The target is the Obg domain of the GTPase Obg from Borreliella afzelii.

Target sequence: YNFKDSVSITVVSGNGGSGCVSFLREKFNAKGGPDGGNGGSGGSVIFKVRENLRTLSFYKNGHVLCAKNGQPGMGFKRSGANGKDLILFVPPNTDIYNENDGTLLCRLENLNDEFVILKGGRGGLGNWNFKTSVRRAPRFAQPGESGNSLNVRLELFLV

Starting minibinder, 63 residues: MLDRVSRILKGQVREAAKVSDKDPLELGREVMVKNSDLVGELTEEEQIELFDRLEELADELRQ

Folding the sequences together gives this model.
């Protein structure tokens, strides 16, 4: 059985969903107002300490682990669902470094400590947000904000 | 959905390997990041299995 004291992985947060371009359909009005809702947020990547973990053996060097994207906005001003966060469990006394530059990002010492290593991308605004007294029927919406990726090195240390 | 994502990403790795001298497993990691929207739809266990399948492909390409 291989015991791992250190492992390098890539983590990817989710993209925000795009805003929706849509318009209300009314029986006696051919030109309904904008009703496109916002996209949901992308999922974040979060490290959490768990009591029953004693090793980093769940992870292998080179793993790529991705959170879920937020969903697009919908008509009737409905927001898209937020993407599910990616929760990565580690033992107590795990340091997290940026693998590319060696920077210590976080030290997770205690049970139930957690750290958001990457935030998900913000959802884009739907077209209803851009209505003005002059521009009453905007035909555009914002795209979602992209998530990020990061190479990290996890190190388990003894006190 | 894992089988479909696996086929797509394996295809991308095979094409990248034709024009790159990088290790095929590094190409696999890059392809997973590039397709994070598809990979993120998988459960964490499925993402690990996907990596294992790309590792298997990398071994095949190295011979």
């Amino acid at each position: 059985y291989n015991f791992k004291d250190s492992v390098s992985i890539t983590v990817v947060s989710g993209n925000g969903g795009s805003g929706c371009v849509s318009f209300l359909r009314e029986k006696f009005n051919a030109k309904g107002g904008p009703d496109g809702g916002n996209g949901g947020s992308g999922g974040s990547v979060i490290f959490k300490v768990r009591e029953n973990l004693r090793t980093l053996s769940f992870y292998k060097n080179g793993h790529v682990l991705c959170a879920k994207n937020g969903q697009p906005g919908m008509g009737f001003k409905r927001s898209g669902a937020n993407g599910k966060d990616l929760i990565l469990f580690v033992p107590p006394n795990t340091d997290i470094y940026n693998e590319n530059d060696g920077t210590l990002l976080c030290r997770l010492e205690n049970l139930n400590d957690e750290f958001v290593i990457l935030k998900g991308g913000r959802g884009g605004l739907g077209n209803w947000n851009f209505k003005t007294s002059v521009r009453r029927a905007p035909r555009f919406a914002q795209p979602g904000e992209s998530g990020n990726s990061l190479n990290v090195r996890l190190e388990l240390f003894l006190v | 959905m894992l089988d479909r994502v696996s086929r797509i990403l394996k295809g991308q790795v095979r094409e990248a390997a034709k024009v790159s001298d990088k290790d095929p497993l590094e190409l696999g990691r890059e392809v997973m990041v590039k397709n994070s929207d598809l990979v993120g739809e998988l459960t964490e266990e499925e993402q690990i299995e996907l990596f294992d399948r790309l590792e298997e492909l990398a071994d095949e390409l190295r011979q």

Every structure and every effect on binding described here comes from a computer model's prediction and assessment of the interface, not from measurement.

## Mutant 1: position 37

Problem: The starting design serves as the parent sequence. What happens on changing aspartate 37 to isoleucine in the binder's second helix?

Solution: The mutant is far less likely to bind, by the model. Asp37 only grazes the target's Asn69, and with Ile37 the binder has no reliable placement. Isoleucine trades a charged side chain for a branched, nonpolar one, but so faint a contact does not explain so large a loss. Asp37 stays.

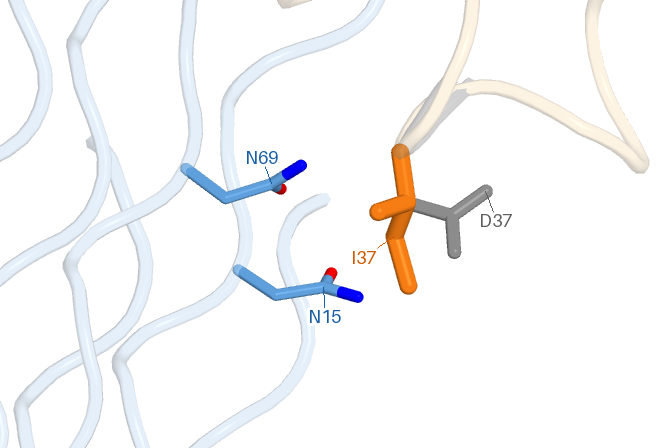
Binder aspartate 37 to isoleucine, with the old side chain in gray, the new one in orange, and target Asn15 and Asn69 in blue. Throughout, dashed lines are the polar contacts of just the one model drawn; the text follows the consensus of the predictions, so the two can differ.

## Mutant 2: position 40

Problem: How does the binder respond to changing glycine 40 to aspartate, also in the second helix?

Solution: This is expected to hurt badly. Gly40 lightly brushes target Cys66, Ala67 and Lys68, whereas the aspartate mutant cannot be docked with confidence. Glycine has no side chain, so there may be no room for a charged group this near the target. The mutation is dropped.

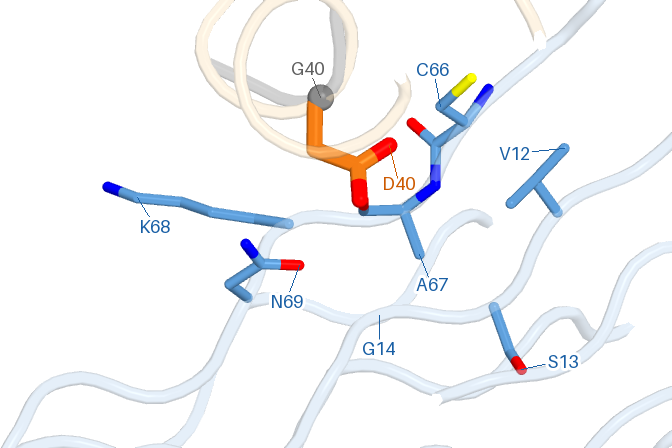
Binder glycine 40 to aspartate, overlaid on the parent's pose, with target residues including Cys66, Ala67 and Lys68.

## Mutant 3: position 37

Problem: What follows from changing the binder's aspartate 37 to asparagine?

Solution: By the model, binding becomes less likely, and the parent sequence stands. Asn37 keeps the marginal contact with target Asn69 and adds an equally faint one with Asn15. The mutation removes a negative charge while roughly preserving shape, but these contacts offer no clear reason for the decline.

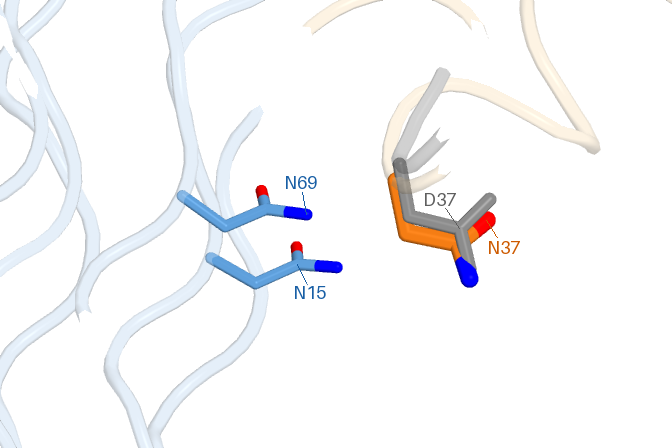
Binder aspartate 37 to asparagine, beside target Asn15 and Asn69.

## Mutant 4: position 47

Problem: In the binder's third helix, what is the effect of changing glutamine 47 to methionine?

Solution: The model makes this mutant much less likely to bind. Gln47 rests against target Leu65 and forms a hydrogen bond to the backbone of Cys66. Methionine has a similar length but lacks the amide, and the binder's position becomes uncertain. That hydrogen bond probably helps align the helix with the target strand. Gln47 is retained.

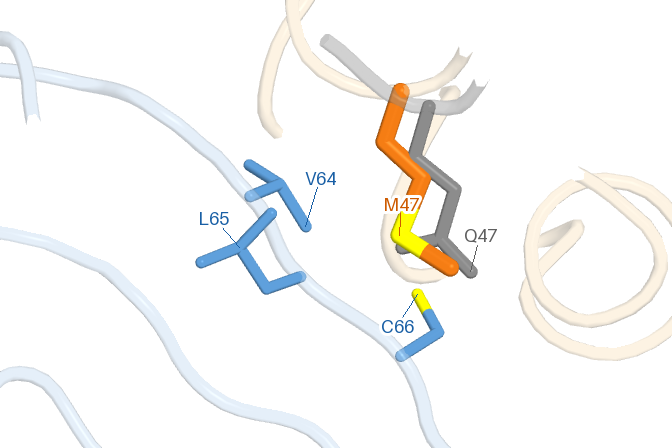
Binder glutamine 47 to methionine, with target Val64, Leu65 and Cys66.

## Mutant 5: position 44

Problem: Changing glutamate 44 to lysine reverses a charge on the binder's third helix. How does the mutant fare?

Solution: The reversal is expected to hurt greatly and is discarded. Glu44 lies against target Leu86, while Lys44 yields no dependable complex. No salt bridge is lost, so the cause is unclear, though a positive charge may be unwelcome on a target face that already carries lysines.

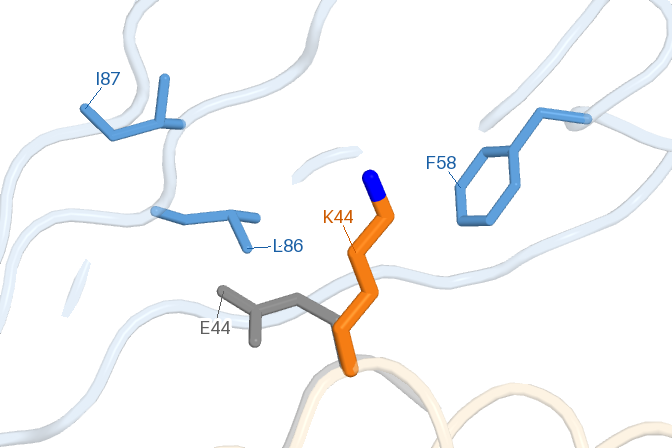
Binder glutamate 44 to lysine, overlaid on the parent's pose, near target Phe58, Leu86 and Ile87.

## Mutant 6: position 51

Problem: What does changing phenylalanine 51 to leucine do in the binder's third helix?

Solution: Binding is far less likely, according to the model. Phe51 lies over Gly62 and His63 in a target loop, and with leucine no convincing arrangement emerges. A flat ring can cover the backbone left exposed by a glycine, which a smaller, forked side chain presumably does less well. Phe51 remains.

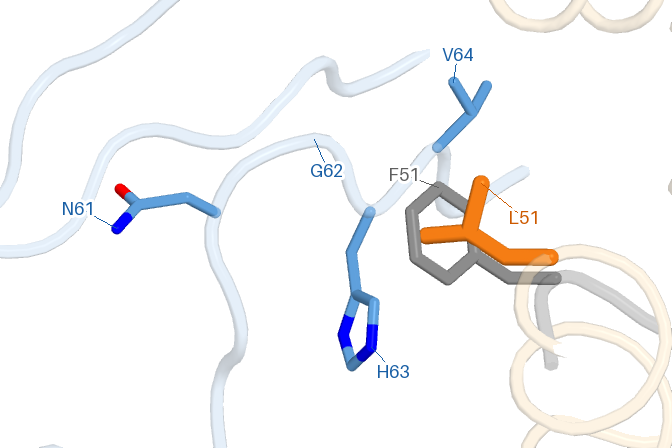
Binder phenylalanine 51 to leucine, with target Asn61, Gly62, His63 and Val64.

## Mutant 7: position 48

Problem: One helical turn earlier in the binder, how does changing isoleucine 48 to glutamine turn out?

Solution: It is expected to hurt severely, so the parent sequence is unchanged. Ile48 nestles against target Phe58 and His63, but the glutamine mutant finds no well-defined position. Those two rings seem to need a nonpolar partner, and burying an amide there would cost it its hydrogen bonds with water.

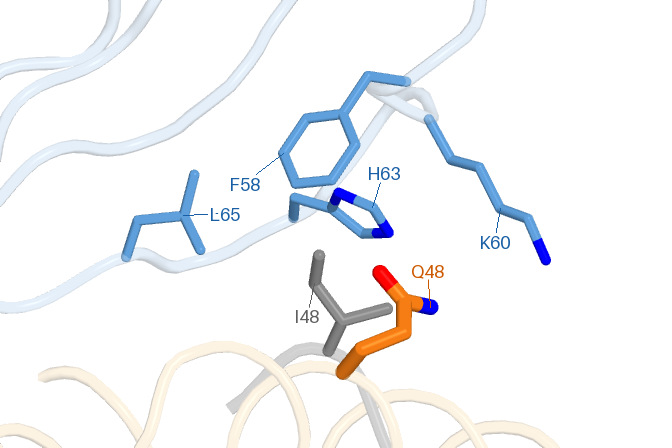
Binder isoleucine 48 to glutamine, overlaid on the parent's pose, with target Phe58, Lys60, His63 and Leu65.

## Mutant 8: position 36

Problem: What comes of changing serine 36 to aspartate in the binder's second helix?

Solution: The mutant is much less likely to bind, by the model, and is set aside. Ser36 sits against Val12 and Cys66 on the target's strands. With Asp36, the model cannot settle on a complex. A larger, charged side chain is probably a poor match for this nonpolar patch.

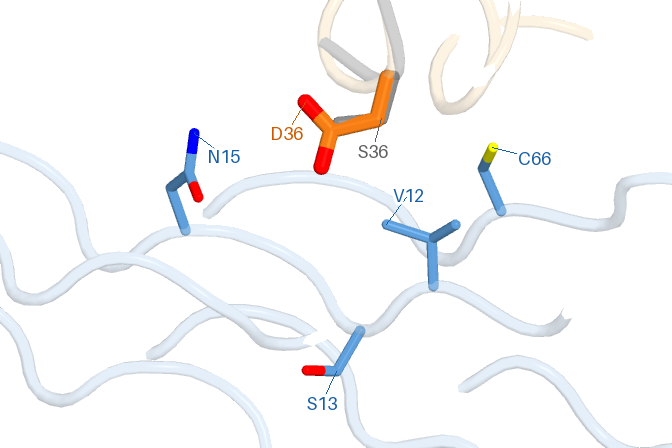
Binder serine 36 to aspartate, overlaid on the parent's pose, with target Val12, Ser13, Asn15 and Cys66.

## Mutant 9: position 39

Problem: Changing valine 39 to isoleucine adds one carbon to a side chain in the binder's second helix. What is the result?

Solution: The addition is expected to hurt a great deal. Val39 presses on target Cys66, and Ile39 leaves the docking in doubt. Both residues are branched and nonpolar, which suggests that the difficulty is size in a close fit. Val39 is kept.

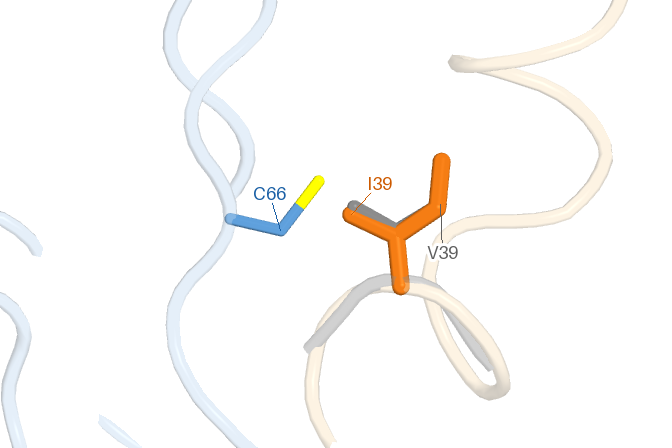
Binder valine 39 to isoleucine, next to target Cys66.

## Mutant 10: position 31

Problem: What about the same exchange earlier in that binder helix, valine 31 to isoleucine?

Solution: This mutant is more likely to bind, by the model, and becomes the parent sequence. Neither Val31 nor Ile31 touches the target consistently, so the contacts do not account for the gain. Isoleucine might improve the binder's own packing or steady its helix.

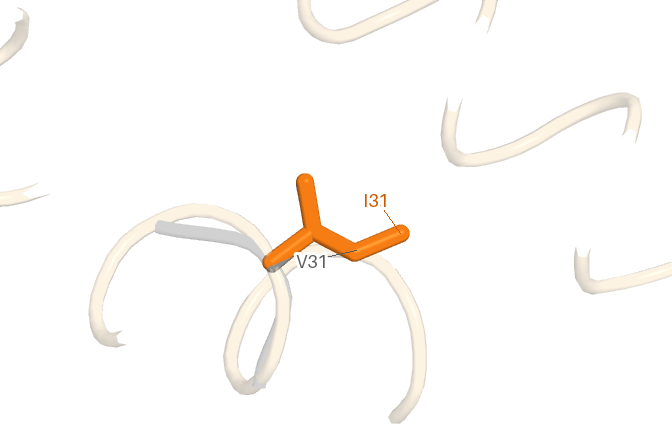
Binder valine 31 to isoleucine, with no target residue near enough to draw.

## Mutant 11: position 36

Problem: With Ile31 in place, what is the effect of changing the binder's serine 36 to alanine?

Solution: The mutation is expected to help and is carried forward. Ala36 meets the same target residues as serine, Val12 and Cys66. Removing the hydroxyl probably suits their nonpolar surface, which agrees with the poor result for aspartate. Alanine also favors a helix more than serine does.

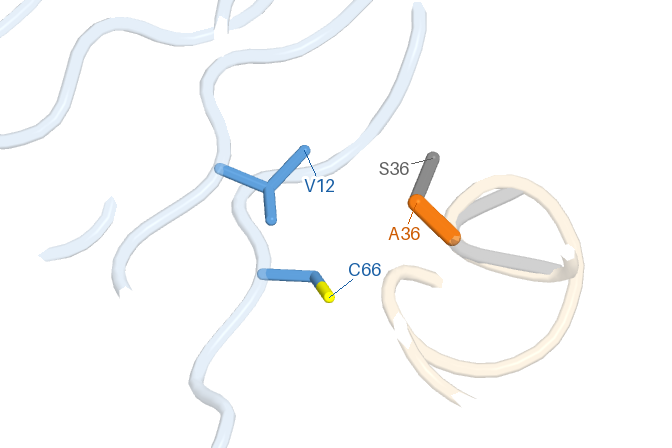
Binder serine 36 to alanine, with target Val12 and Cys66.

## Mutant 12: position 51

Problem: The parent sequence now carries Ile31 and Ala36. How does it respond to changing phenylalanine 51 to valine?

Solution: By the model, it becomes far less likely to bind. The ring that covers target Gly62 and His63 is gone, and the binder is no longer placed reliably. Since leucine also fares badly, being nonpolar appears insufficient here without the ring's reach or flat face. Phe51 stays.

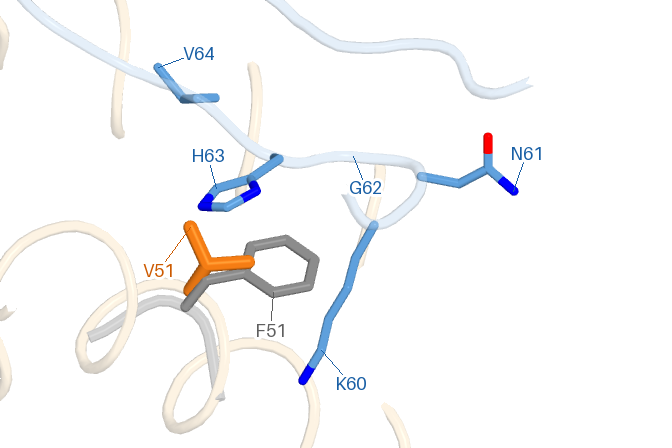
Binder phenylalanine 51 to valine, alongside target residues Lys60 through Val64.

## Mutant 13: position 36

Problem: What happens on changing the binder's alanine 36 to methionine?

Solution: Methionine is expected to hurt sharply, and Ala36 is retained. Alanine fits against target Val12 and Cys66, whereas the longer side chain gives no trustworthy complex. Together with serine and aspartate, this points to a tight space that favors a residue both small and nonpolar.

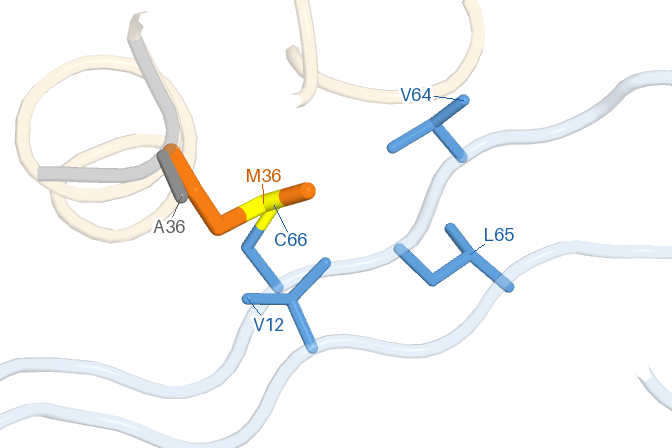
Binder alanine 36 to methionine, overlaid on the parent's pose, with target Val12, Val64, Leu65 and Cys66.

## Mutant 14: position 44

Problem: In the binder's third helix, what follows from changing glutamate 44 to isoleucine?

Solution: The model finds the mutant more likely to bind. Glu44 contacts target Leu86, and Ile44 keeps that contact while also reaching Phe58. A hydrocarbon side chain plausibly matches these two nonpolar residues better than either glutamate or lysine. Ile44 joins Ile31 and Ala36 in the parent sequence.

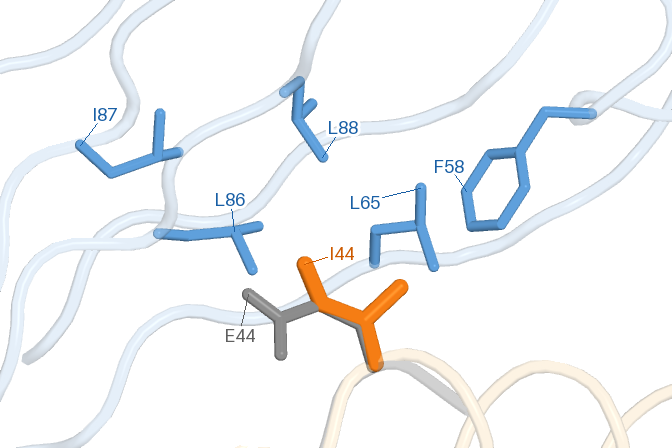
Binder glutamate 44 to isoleucine, with target Phe58, Leu65, Leu86, Ile87 and Leu88.

## Mutant 15: position 41

Problem: How does changing glutamate 41 to serine, in the binder's second helix, turn out?

Solution: It is expected to hurt heavily. Glu41 lies along target Lys68 and forms a salt bridge with it. Serine is short and uncharged, and the mutant has no clear resting place on the target. The charge pair likely anchors this part of the interface, and Glu41 is kept.

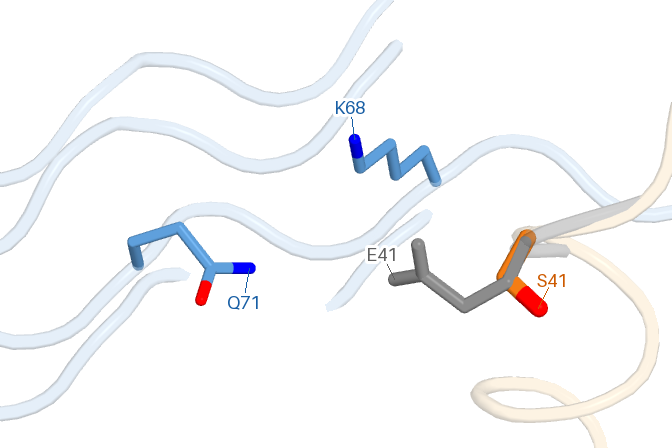
Binder glutamate 41 to serine, overlaid on the parent's pose, near target Lys68 and Gln71.

## Mutant 16: position 6

Problem: What does changing serine 6 to alanine do in the binder's first helix?

Solution: The mutant is about as likely to bind as the parent sequence, by the model, and is not adopted. Neither residue makes a lasting contact with the target. The exchange favored at position 36 presumably matters little when there is no target surface to meet.

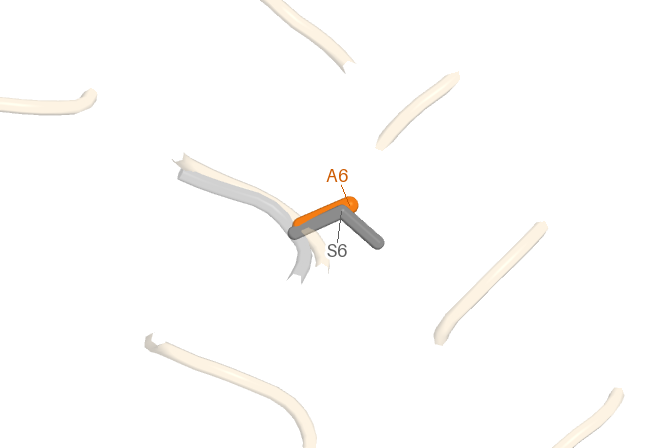
Binder serine 6 to alanine, with no target residue close enough to show.

## Mutant 17: position 37

Problem: What comes of changing the binder's aspartate 37 to tyrosine?

Solution: This is expected neither to help nor to hurt appreciably, so Asp37 remains. Tyrosine, like aspartate, only skims target Asn69, and its ring gains no firm contact. A negative charge therefore seems unnecessary here, at least in the current parent sequence.

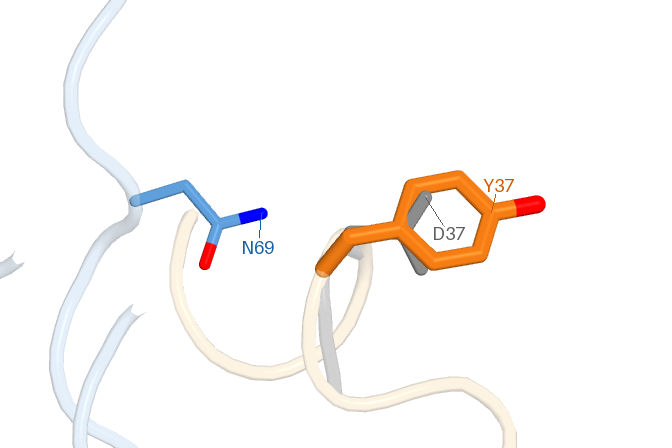
Binder aspartate 37 to tyrosine, beside target Asn69.

## Mutant 18: position 47

Problem: How does the binder fare on changing glutamine 47 to lysine?

Solution: It is far less likely to bind, by the model. Lys47 keeps the contact with target Leu65 and a hydrogen bond to the Cys66 backbone, and even adds packing against Cys66. However, the binder's Ile44 loses its contact with target Leu86. The longer, charged side chain may shift the helix or be costly to bury, so a hydrogen bond alone appears not to be enough. Gln47 stays.

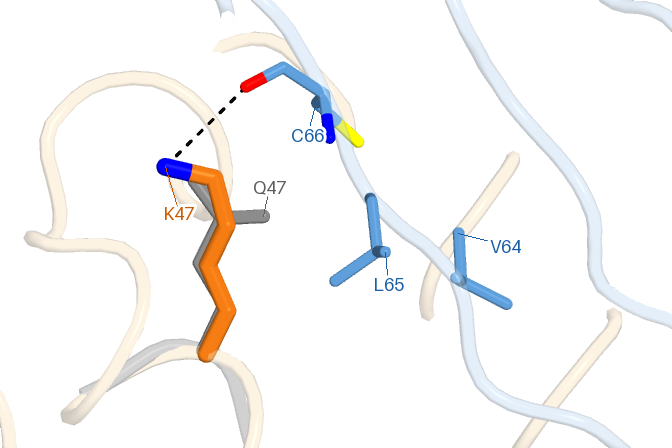
Binder glutamine 47 to lysine, with target Val64, Leu65 and Cys66.

## Mutant 19: position 37

Problem: What is the effect of changing the binder's aspartate 37 to glutamate?

Solution: The predicted likelihood of binding is essentially unchanged, and the mutation is not kept. Glu37 makes the same glancing contact with target Asn69. The contacts do not reveal why glutamate and tyrosine are tolerated while isoleucine and asparagine are not, and the two pairs are tested in different parent sequences.

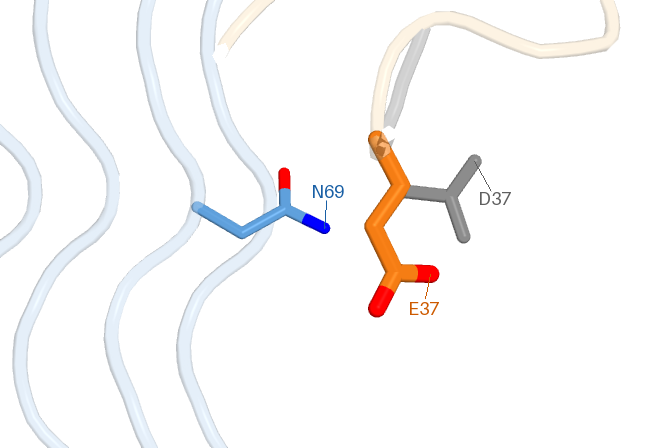
Binder aspartate 37 to glutamate, beside target Asn69.

## The resulting design

The best design carries three mutations: valine 31 to isoleucine, serine 36 to alanine and glutamate 44 to isoleucine. By the model, it is far more likely to bind than the starting design, and its interface is predicted with confidence.

Final sequence: MLDRVSRILKGQVREAAKVSDKDPLELGREIMVKNADLVGELTIEEQIELFDRLEELADELRQ

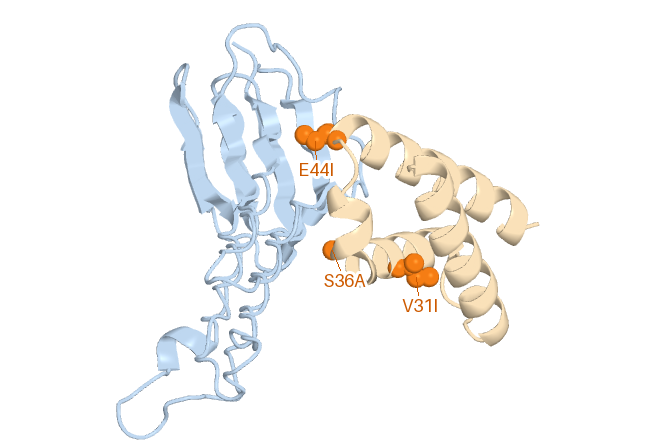
The whole final complex, with the target in pale blue, the binder in pale orange, and side chains that differ from the start as orange spheres.

## What this target wants

The predictions favor a binder that lays two helices across the target's strands and neighboring loops, with closely sized nonpolar side chains. On the binder's second helix, Arg29, Met32 and Val33 cover target Val64, though no mutant tests them. Position 36 does best with alanine against target Val12 and Cys66, and position 39 prefers valine to isoleucine. On the third helix, the model favors isoleucine at 44 against target Phe58 and Leu86, isoleucine at 48 against Phe58 and His63, and phenylalanine at 51 over Gly62 and His63. The binder's Ile31 appears to contribute indirectly.

Polar side chains are favored where they have a specific partner. The binder's Gln47 offers a neutral amide to the backbone of target Cys66, and its Glu41 pairs with target Lys68. In the final design, binder Asp52 and Glu55 also form salt bridges with target Lys60, although their importance is untested.

The predictions argue against extra bulk at binder positions 36 and 39, aspartate at 36 or 40, and lysine at 44 or 47. They also disfavor giving up the charge at 41, the amide at 47, the nonpolar side chain at 48 or the ring at 51. Position 37 offers no predicted gain from any replacement tried, and despite its faint contact, isoleucine and asparagine are best avoided there.